Student: How does a binder grip a site where an exposed tryptophan sits among acidic and basic side chains? The target is homoserine dehydrogenase: MKTLKLLLLGFGNAAQAFADLLIDKETEIADQFGYEVSVVGIVTKSRGCLVNQQGIDLKKALGDVWTKGKFDNGQKGFTQITSMEAAKGLEYDVLVELTALDIFTGQPAIDHIKTAFSRGKHVITANKGPVAWAFRELKEMAQEQGSLFFYETTVMDGTPVFNLVRETLKLCRVTEVEGILNSTTNFILEELAKGKEYDSVIAEGKCRGFIEADPSIDIDGWDAAAKVAALLNVLMDAGITPGEIDRTGIGGITKEQIREARARNNVIKLICRGTIENGKVVGSVKPVEVPITSLPATIDGTSSYVSITTDLMGKVSIVEHAPEIEQTGYGILIDLINLIDCL

The starting design is a 93-residue minibinder: GKKRVVVIKRAGHPPVIFVSDDDDDFEDAEEALEDFFENYGRFTVMVAEVDEDDDDDDIDSVEMHRFRGRGGSPFSEEDYEEAREAIRELRER

Predicted complex (target, then binder):
């Protein structure tokens, strides 16, 4: 039985779902993969920090957070430590980067990951920032150190996109990517197509938790741009940033445009796309009319899809239906299991 | 003294918390459990004792019970009864 030591940077919804799965699957992980997984650090901005080289009690950590929103400050291992101090100084095998996204910089997550790689450590991340803004550099650092780097949950929750291509589409060259990758805008466009008023859709979406208080990152297409940049960087070696994506949000879509699209038997969707133009990978996020008979037209509510066009397998499409945060928790777990398989 | 806590948690959603030695609070916990089995695919029931003698409400013990509700599978009477028994056992401690 081998022990794998994790450092968790962040303890939000996805991290808590992952921790709950680690508890639930502890025996199966040991029996099927030969590893005991031990979380030796959890670092947060507002919930406190825990460090214990003998392993943190995850049941207690979750219980504290679920009952009072923060770790018990009287327990063994409660401490003050920054994410960077932890990444630099603690003894761990895998850094799990789960901090909040800075959509416009990818920091500080990029620096946390660089620090782990500089120490020869492995990395799992759910934060799309590093993959959208710095992937080529991070991949090169990992390769130089012999470190493993997993990031499945950065684009489509736990849906197997990056892992599917790596494990099952070997020797394929990806030549095109297409998708609906932002659930907020897909919800808004679907409801507008039903004839609902924009303000009513926003109010309903906020009430149901689908739309944030300030939805501008979604509506202006920045979330979609970061996701397509991540896809292109990983799948097509683009070396592109979200700022280089040809981006048009949904804010200019009018009722007249929706009616005209319907008259043509089309629907308007916010389509993310990556192609090769003049030997160069380029990406876009745009509201596009698609036929009502097409795959994108079937993507409803908070669902998403990605289509990957390859030279050897043609177009392969994956649809994720109505995800919950538990799928993201699973995606972090499966990245860990796939990492273990490489050890 | 110690107080008794039941938490019903869906990933990504605020917890539903029931606290007390009061039988009405635990009856409400059982009713909430039934609603969770009817409406949700996965959730965790946490059963805990919390030390009231401590200013920071220290958790002394935690039991976690994981359940699958609807999510494409038939509702299991066995799972429901197991969850109810966990709540009843906490009430009677």

Tutor: It has to cover nonpolar surface while giving nearby charges suitable partners. The site is mostly helical, with the target's Trp66 near Asp20, and Glu326 and Lys68 also within reach. All structures and outcomes here are computed predictions, with no binding measured.

Student: The first trial is Arg42→Lys/Ile59→Ser. Both sit on binder strands, Arg42 against the target's Glu326 and Ile59 against its Gly63. What happens?

Tutor: It is a predicted loss, so the start remains the current lead. No reliable pose emerges. Serine may cover the helix surface at Gly63 poorly, but either swap could be responsible.

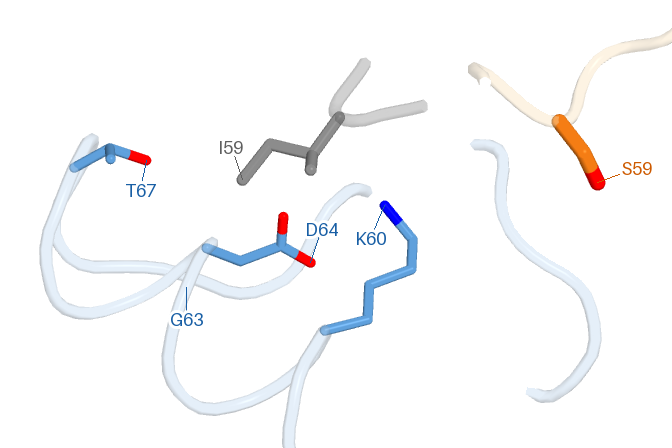
Ile59→Ser, overlaid on the earlier pose near target Lys60, Gly63, Asp64 and Thr67, with the old side chain gray, the new one orange and target residues blue. Throughout, dashed lines are the polar contacts of just the one model drawn; the description keeps to bonds found in a majority of the models.

Student: What about Met46→Ile/Val62→Leu? Strand residue Met46 lies on the target's Gly63 and Trp66, while loop residue Val62 grazes its Lys59.

Tutor: The predicted effect is negative, and the pair is dropped. The binder's placement becomes uncertain. Branched isoleucine may fit less well than flexible methionine, though its effect cannot be separated from leucine's.

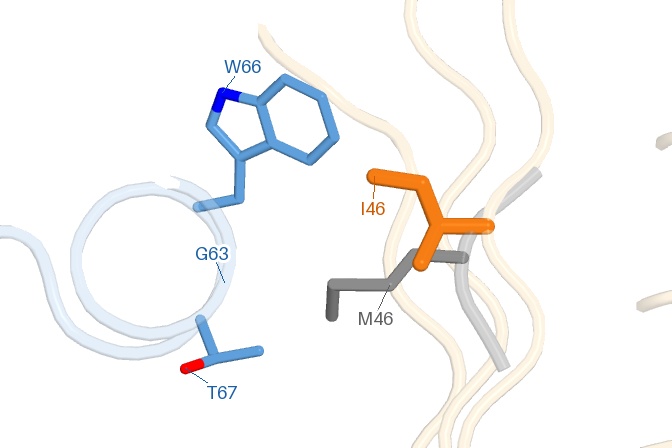
Met46→Ile, overlaid on the earlier pose near target Gly63, Trp66 and Thr67.

Student: And Pro15→Glu, in a binder loop resting on the target's Trp66?

Tutor: That gives a predicted loss and is discarded. There is no trustworthy pose to inspect, but glutamate plausibly costs both loop stiffness and a nonpolar contact with the tryptophan.

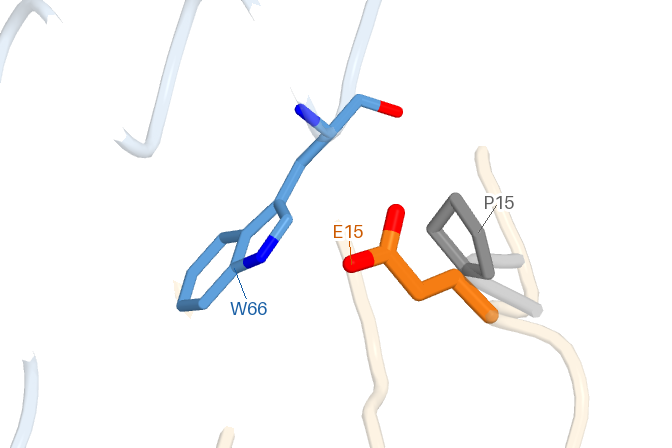
Pro15→Glu, overlaid on the earlier pose beside target Trp66.

Student: Take Arg66→His. This strand arginine forms a salt bridge with the target's Asp20 and leans on its Ile23 and Asp24.

Tutor: A predicted gain makes this the current lead. Histidine hydrogen-bonds to Asp20 and stays against Asp24. The binder's Thr44 now packs against Asp20, and its Arg68 pairs with Asp24, although it also nears the target's positive Lys25. The shorter side chain may let its neighbours settle onto this acidic patch.

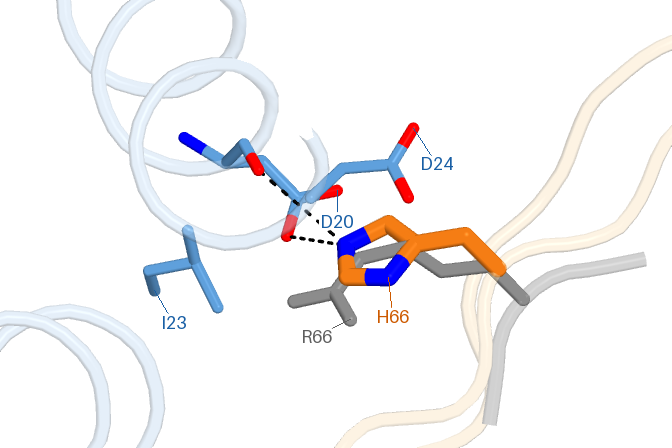
Arg66→His with target Asp20, Ile23 and Asp24.

Student: How does Arg42→Gln/Asp58→His fare? Arg42 touches the target's Glu326. Strand residue Asp58 pairs with the target's Lys60 but lies near its Asp72.

Tutor: The predicted effect is positive, and both swaps carry forward. Gln42 still touches Glu326, while His58 hydrogen-bonds to Asp72. The binder's Arg68 adds a salt bridge to Asp20 and no longer crowds Lys25. Relieving repulsion between aspartates may outweigh the lost Lys60 pairing, but neither swap is tested alone.

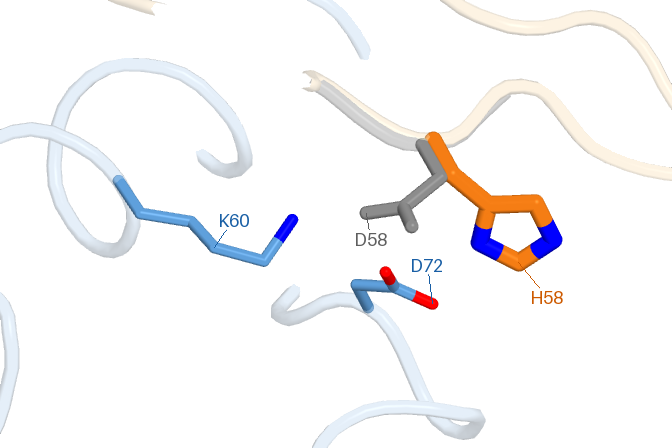
Asp58→His with target Lys60 and Asp72.

Student: Next comes Ala11→Met/Asp56→Asn, both in loops. Ala11 touches the target's Glu326, and Asp56 pairs with its Lys68 while sitting near its Asp72.

Tutor: This is a predicted gain and becomes the current lead. Met11 reaches across the target's Ala17, Asp20, Trp66, Ile325 and Glu326, with a backbone hydrogen bond to Glu326. Asn56 hydrogen-bonds to the target's Asn73. Filling a hollow and removing a negative charge near Asp72 could both contribute.

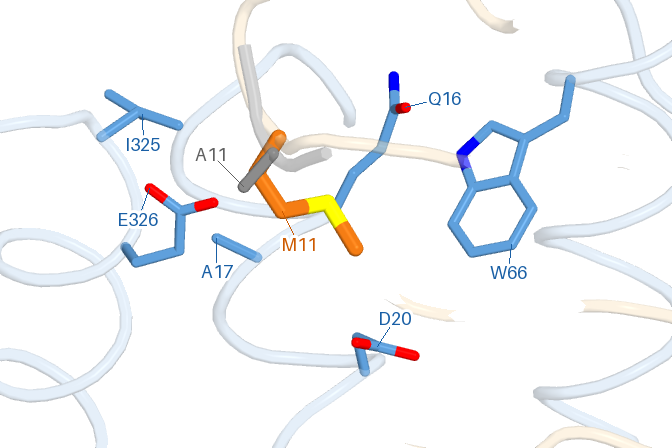
Ala11→Met with target Ala17, Asp20, Trp66, Ile325 and Glu326.

Student: What of Ile17→Val/Asp22→Asn? Strand residue Ile17 only brushes the target's Trp66 and Thr67, and loop residue Asp22 has no lasting contact.

Tutor: The prediction is essentially unchanged, so the current lead stays. Val17 brushes Trp66, Asn22 still finds no partner, and the binder's Ile59 gains a backbone hydrogen bond to the target's Lys60. Both edited positions seem peripheral.

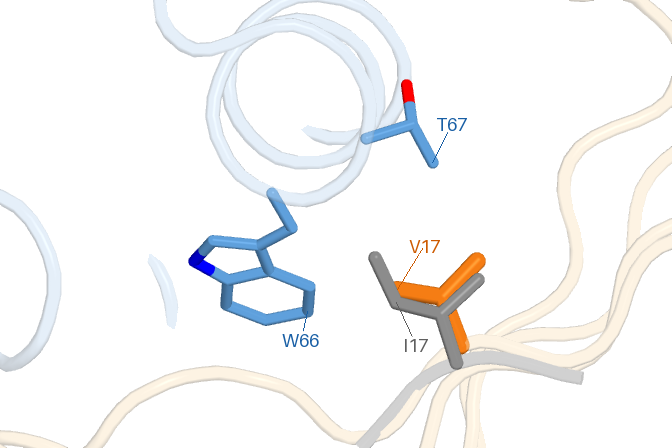
Ile17→Val with target Trp66 and Thr67.

Student: Consider Asn56→Asp/His66→Arg. Asn56 bonds to the target's Asn73. His66 now bonds to both the backbone and side chain of its Asp20, and touches Ile23 and Asp24.

Tutor: Restoring those starting residues brings a predicted loss, so they are not kept. Asp56 pairs with Lys68 but sits near Asp72 again, and Arg66 pairs with Asp20. The binder's Ile17 packs against Thr67, yet its Val7 leaves Trp66, its Arg10 loses a salt bridge to Glu324, and Met11 loses its backbone bond. Salt bridges apparently need not pay if the surrounding fit suffers.

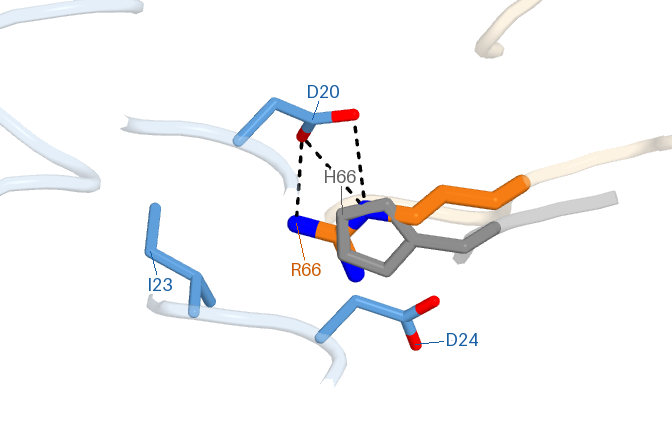
His66→Arg with target Asp20, Ile23 and Asp24.

Student: And Met11→Asn/Val62→Glu? Met11 spans the hollow between the target's Trp66 and Ile325, and Val62 rests on its Lys59.

Tutor: The predicted loss is large, and the pair is set aside. Asn11 keeps Ala17 and the backbone bond, and hydrogen-bonds to Asp20, but gives up Trp66 and Ile325. Glu62 finds no stable partner. The binder's Met46, Ile59 and Met64 lose Trp66, Gly63 and Leu62 respectively, though Ile59 gains the Lys60 backbone bond. New hydrogen bonds seem a poor exchange for so much packing, whichever swap is to blame.

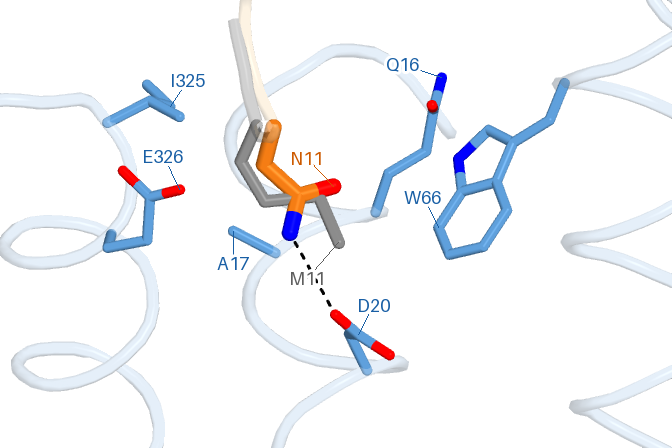
Met11→Asn with target Ala17, Asp20, Trp66, Ile325 and Glu326.

Student: What does Gly12→Phe do? This loop glycine lightly touches the target's Asn13 and Ile325.

Tutor: The predicted effect is strongly negative, so glycine stays. The ring contacts the target's Asn13, Ala14 and Ile325, but Arg10's salt bridge and Met11's backbone bond both disappear. Added bulk, or the loss of glycine's backbone freedom, probably displaces the loop.

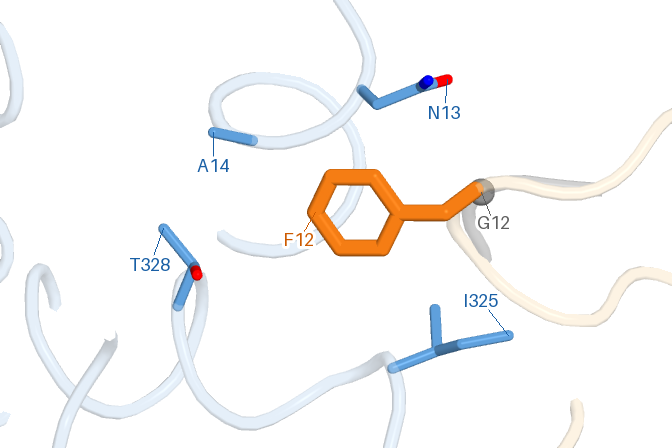
Gly12→Phe with target Asn13, Ala14, Ile325 and Thr328.

Student: Then there is Met46→Arg/Asp57→Val. Met46 covers the target's Gly63 and Trp66, and strand residue Asp57 makes a backbone hydrogen bond with its Lys68.

Tutor: A large predicted loss rules the pair out. No dependable pose results. Arginine would put a charge on a nonpolar patch, and both replacements of Met46 accompany losses, but each comes with another swap.

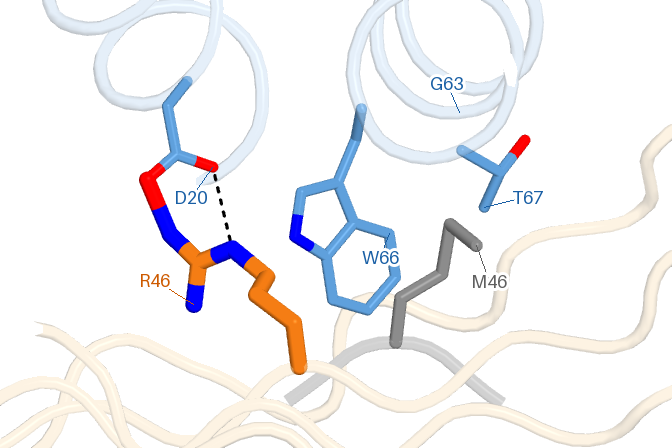
Met46→Arg with target Asp20, Gly63, Trp66 and Thr67.

Student: How about Met11→Lys/Gln42→His? Both residues touch the target's Glu326, and Met11 also fills the hollow beside its Trp66.

Tutor: Here the predicted loss is large, and the current lead stands. The model cannot place the binder with confidence. Despite the acids nearby, burying lysine's charge may be costly, though histidine could share the blame.

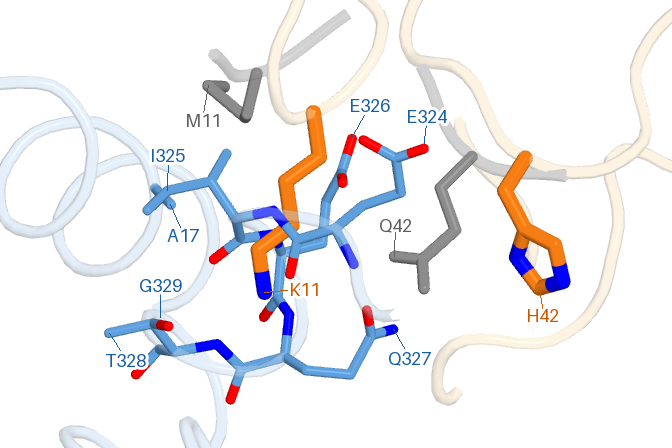
Met11→Lys/Gln42→His, overlaid on the earlier pose near target Ala17, Glu324, Ile325 and Glu326.

Student: What happens with Asp57→His, at the backbone bond to the target's Lys68?

Tutor: The predicted effect is neutral, and the swap is not adopted. Histidine keeps that bond and rests against Lys68, while Ile59 gains the backbone bond to Lys60. A contact made through the backbone plausibly depends little on the side chain.

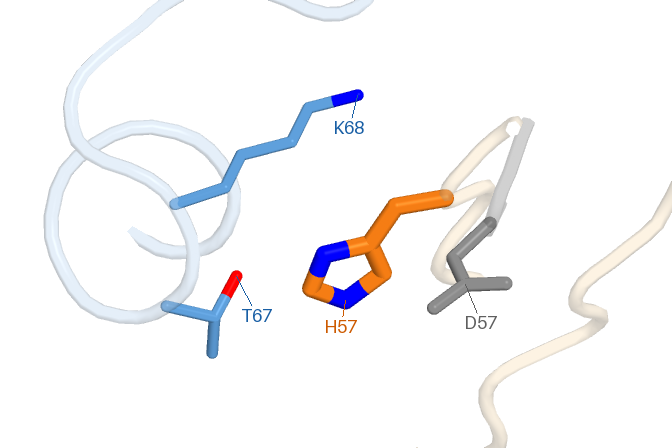
Asp57→His with target Thr67 and Lys68.

Student: And Ile17→Val/His58→Ile? Ile17 skims the target's Trp66 and Thr67, and His58 hydrogen-bonds to its Asp72.

Tutor: No clear change is predicted, so the current lead remains. Val17 skims Trp66, and Ile58 only grazes Lys60 and Asp72. Ile59 trades its Gly63 contact for the Lys60 backbone bond. Histidine's hydrogen bond thus looks dispensable, suggesting that avoiding a negative charge here matters more.

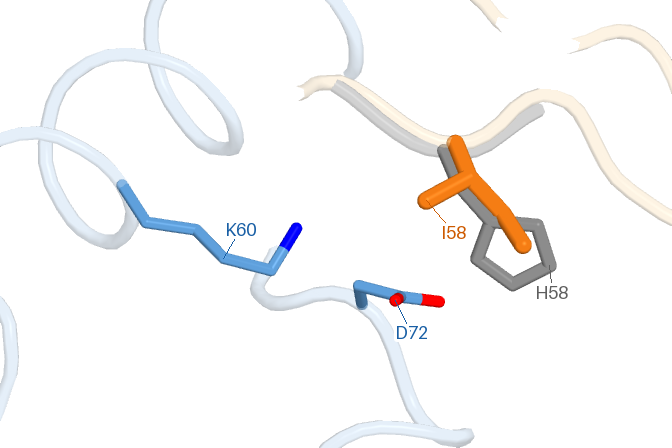
His58→Ile with target Lys60 and Asp72.

Student: Which design comes out best overall?

Tutor: The one carrying Ala11→Met/Arg42→Gln/Asp56→Asn/Asp58→His/Arg66→His. It shows a large predicted gain over the start and has a confidently modelled interface: GKKRVVVIKRMGHPPVIFVSDDDDDFEDAEEALEDFFENYGQFTVMVAEVDEDDDNDHIDSVEMHHFRGRGGSPFSEEDYEEAREAIRELRER

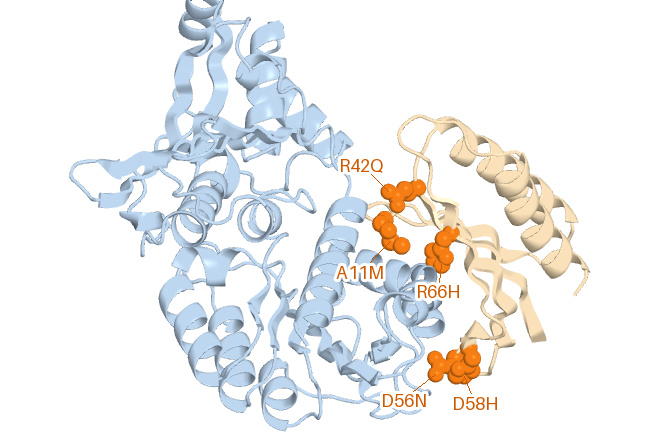
The final complex, with the target pale blue, the binder pale orange and side chains that differ from the start as orange spheres.

Student: So what does this target want from a binder?

Tutor: The predictions favor nonpolar cover around the target's Trp66, supplied by binder Val7, Met11, Pro15, Met46 and Met64, with Ile59 over the target's Gly63. Binder position 11 appears to suit a long, uncharged, flexible side chain, and its neighbour at 12 does better as glycine than as phenylalanine.

At the target's Asp20 and Asp24, they favor compact hydrogen-bonding residues, binder His66 and Thr44, with Arg68 supplying charge. Near its Asp72, they lean toward neutral residues at binder positions 56 and 58. Binder positions 17, 22 and 57 tolerate the swaps tried.

They argue against putting polar or charged groups into the nonpolar core, and against adding bulk or salt bridges that disturb the binder loop holding the target's Glu324 and Glu326. Advice drawn from paired swaps remains the least certain.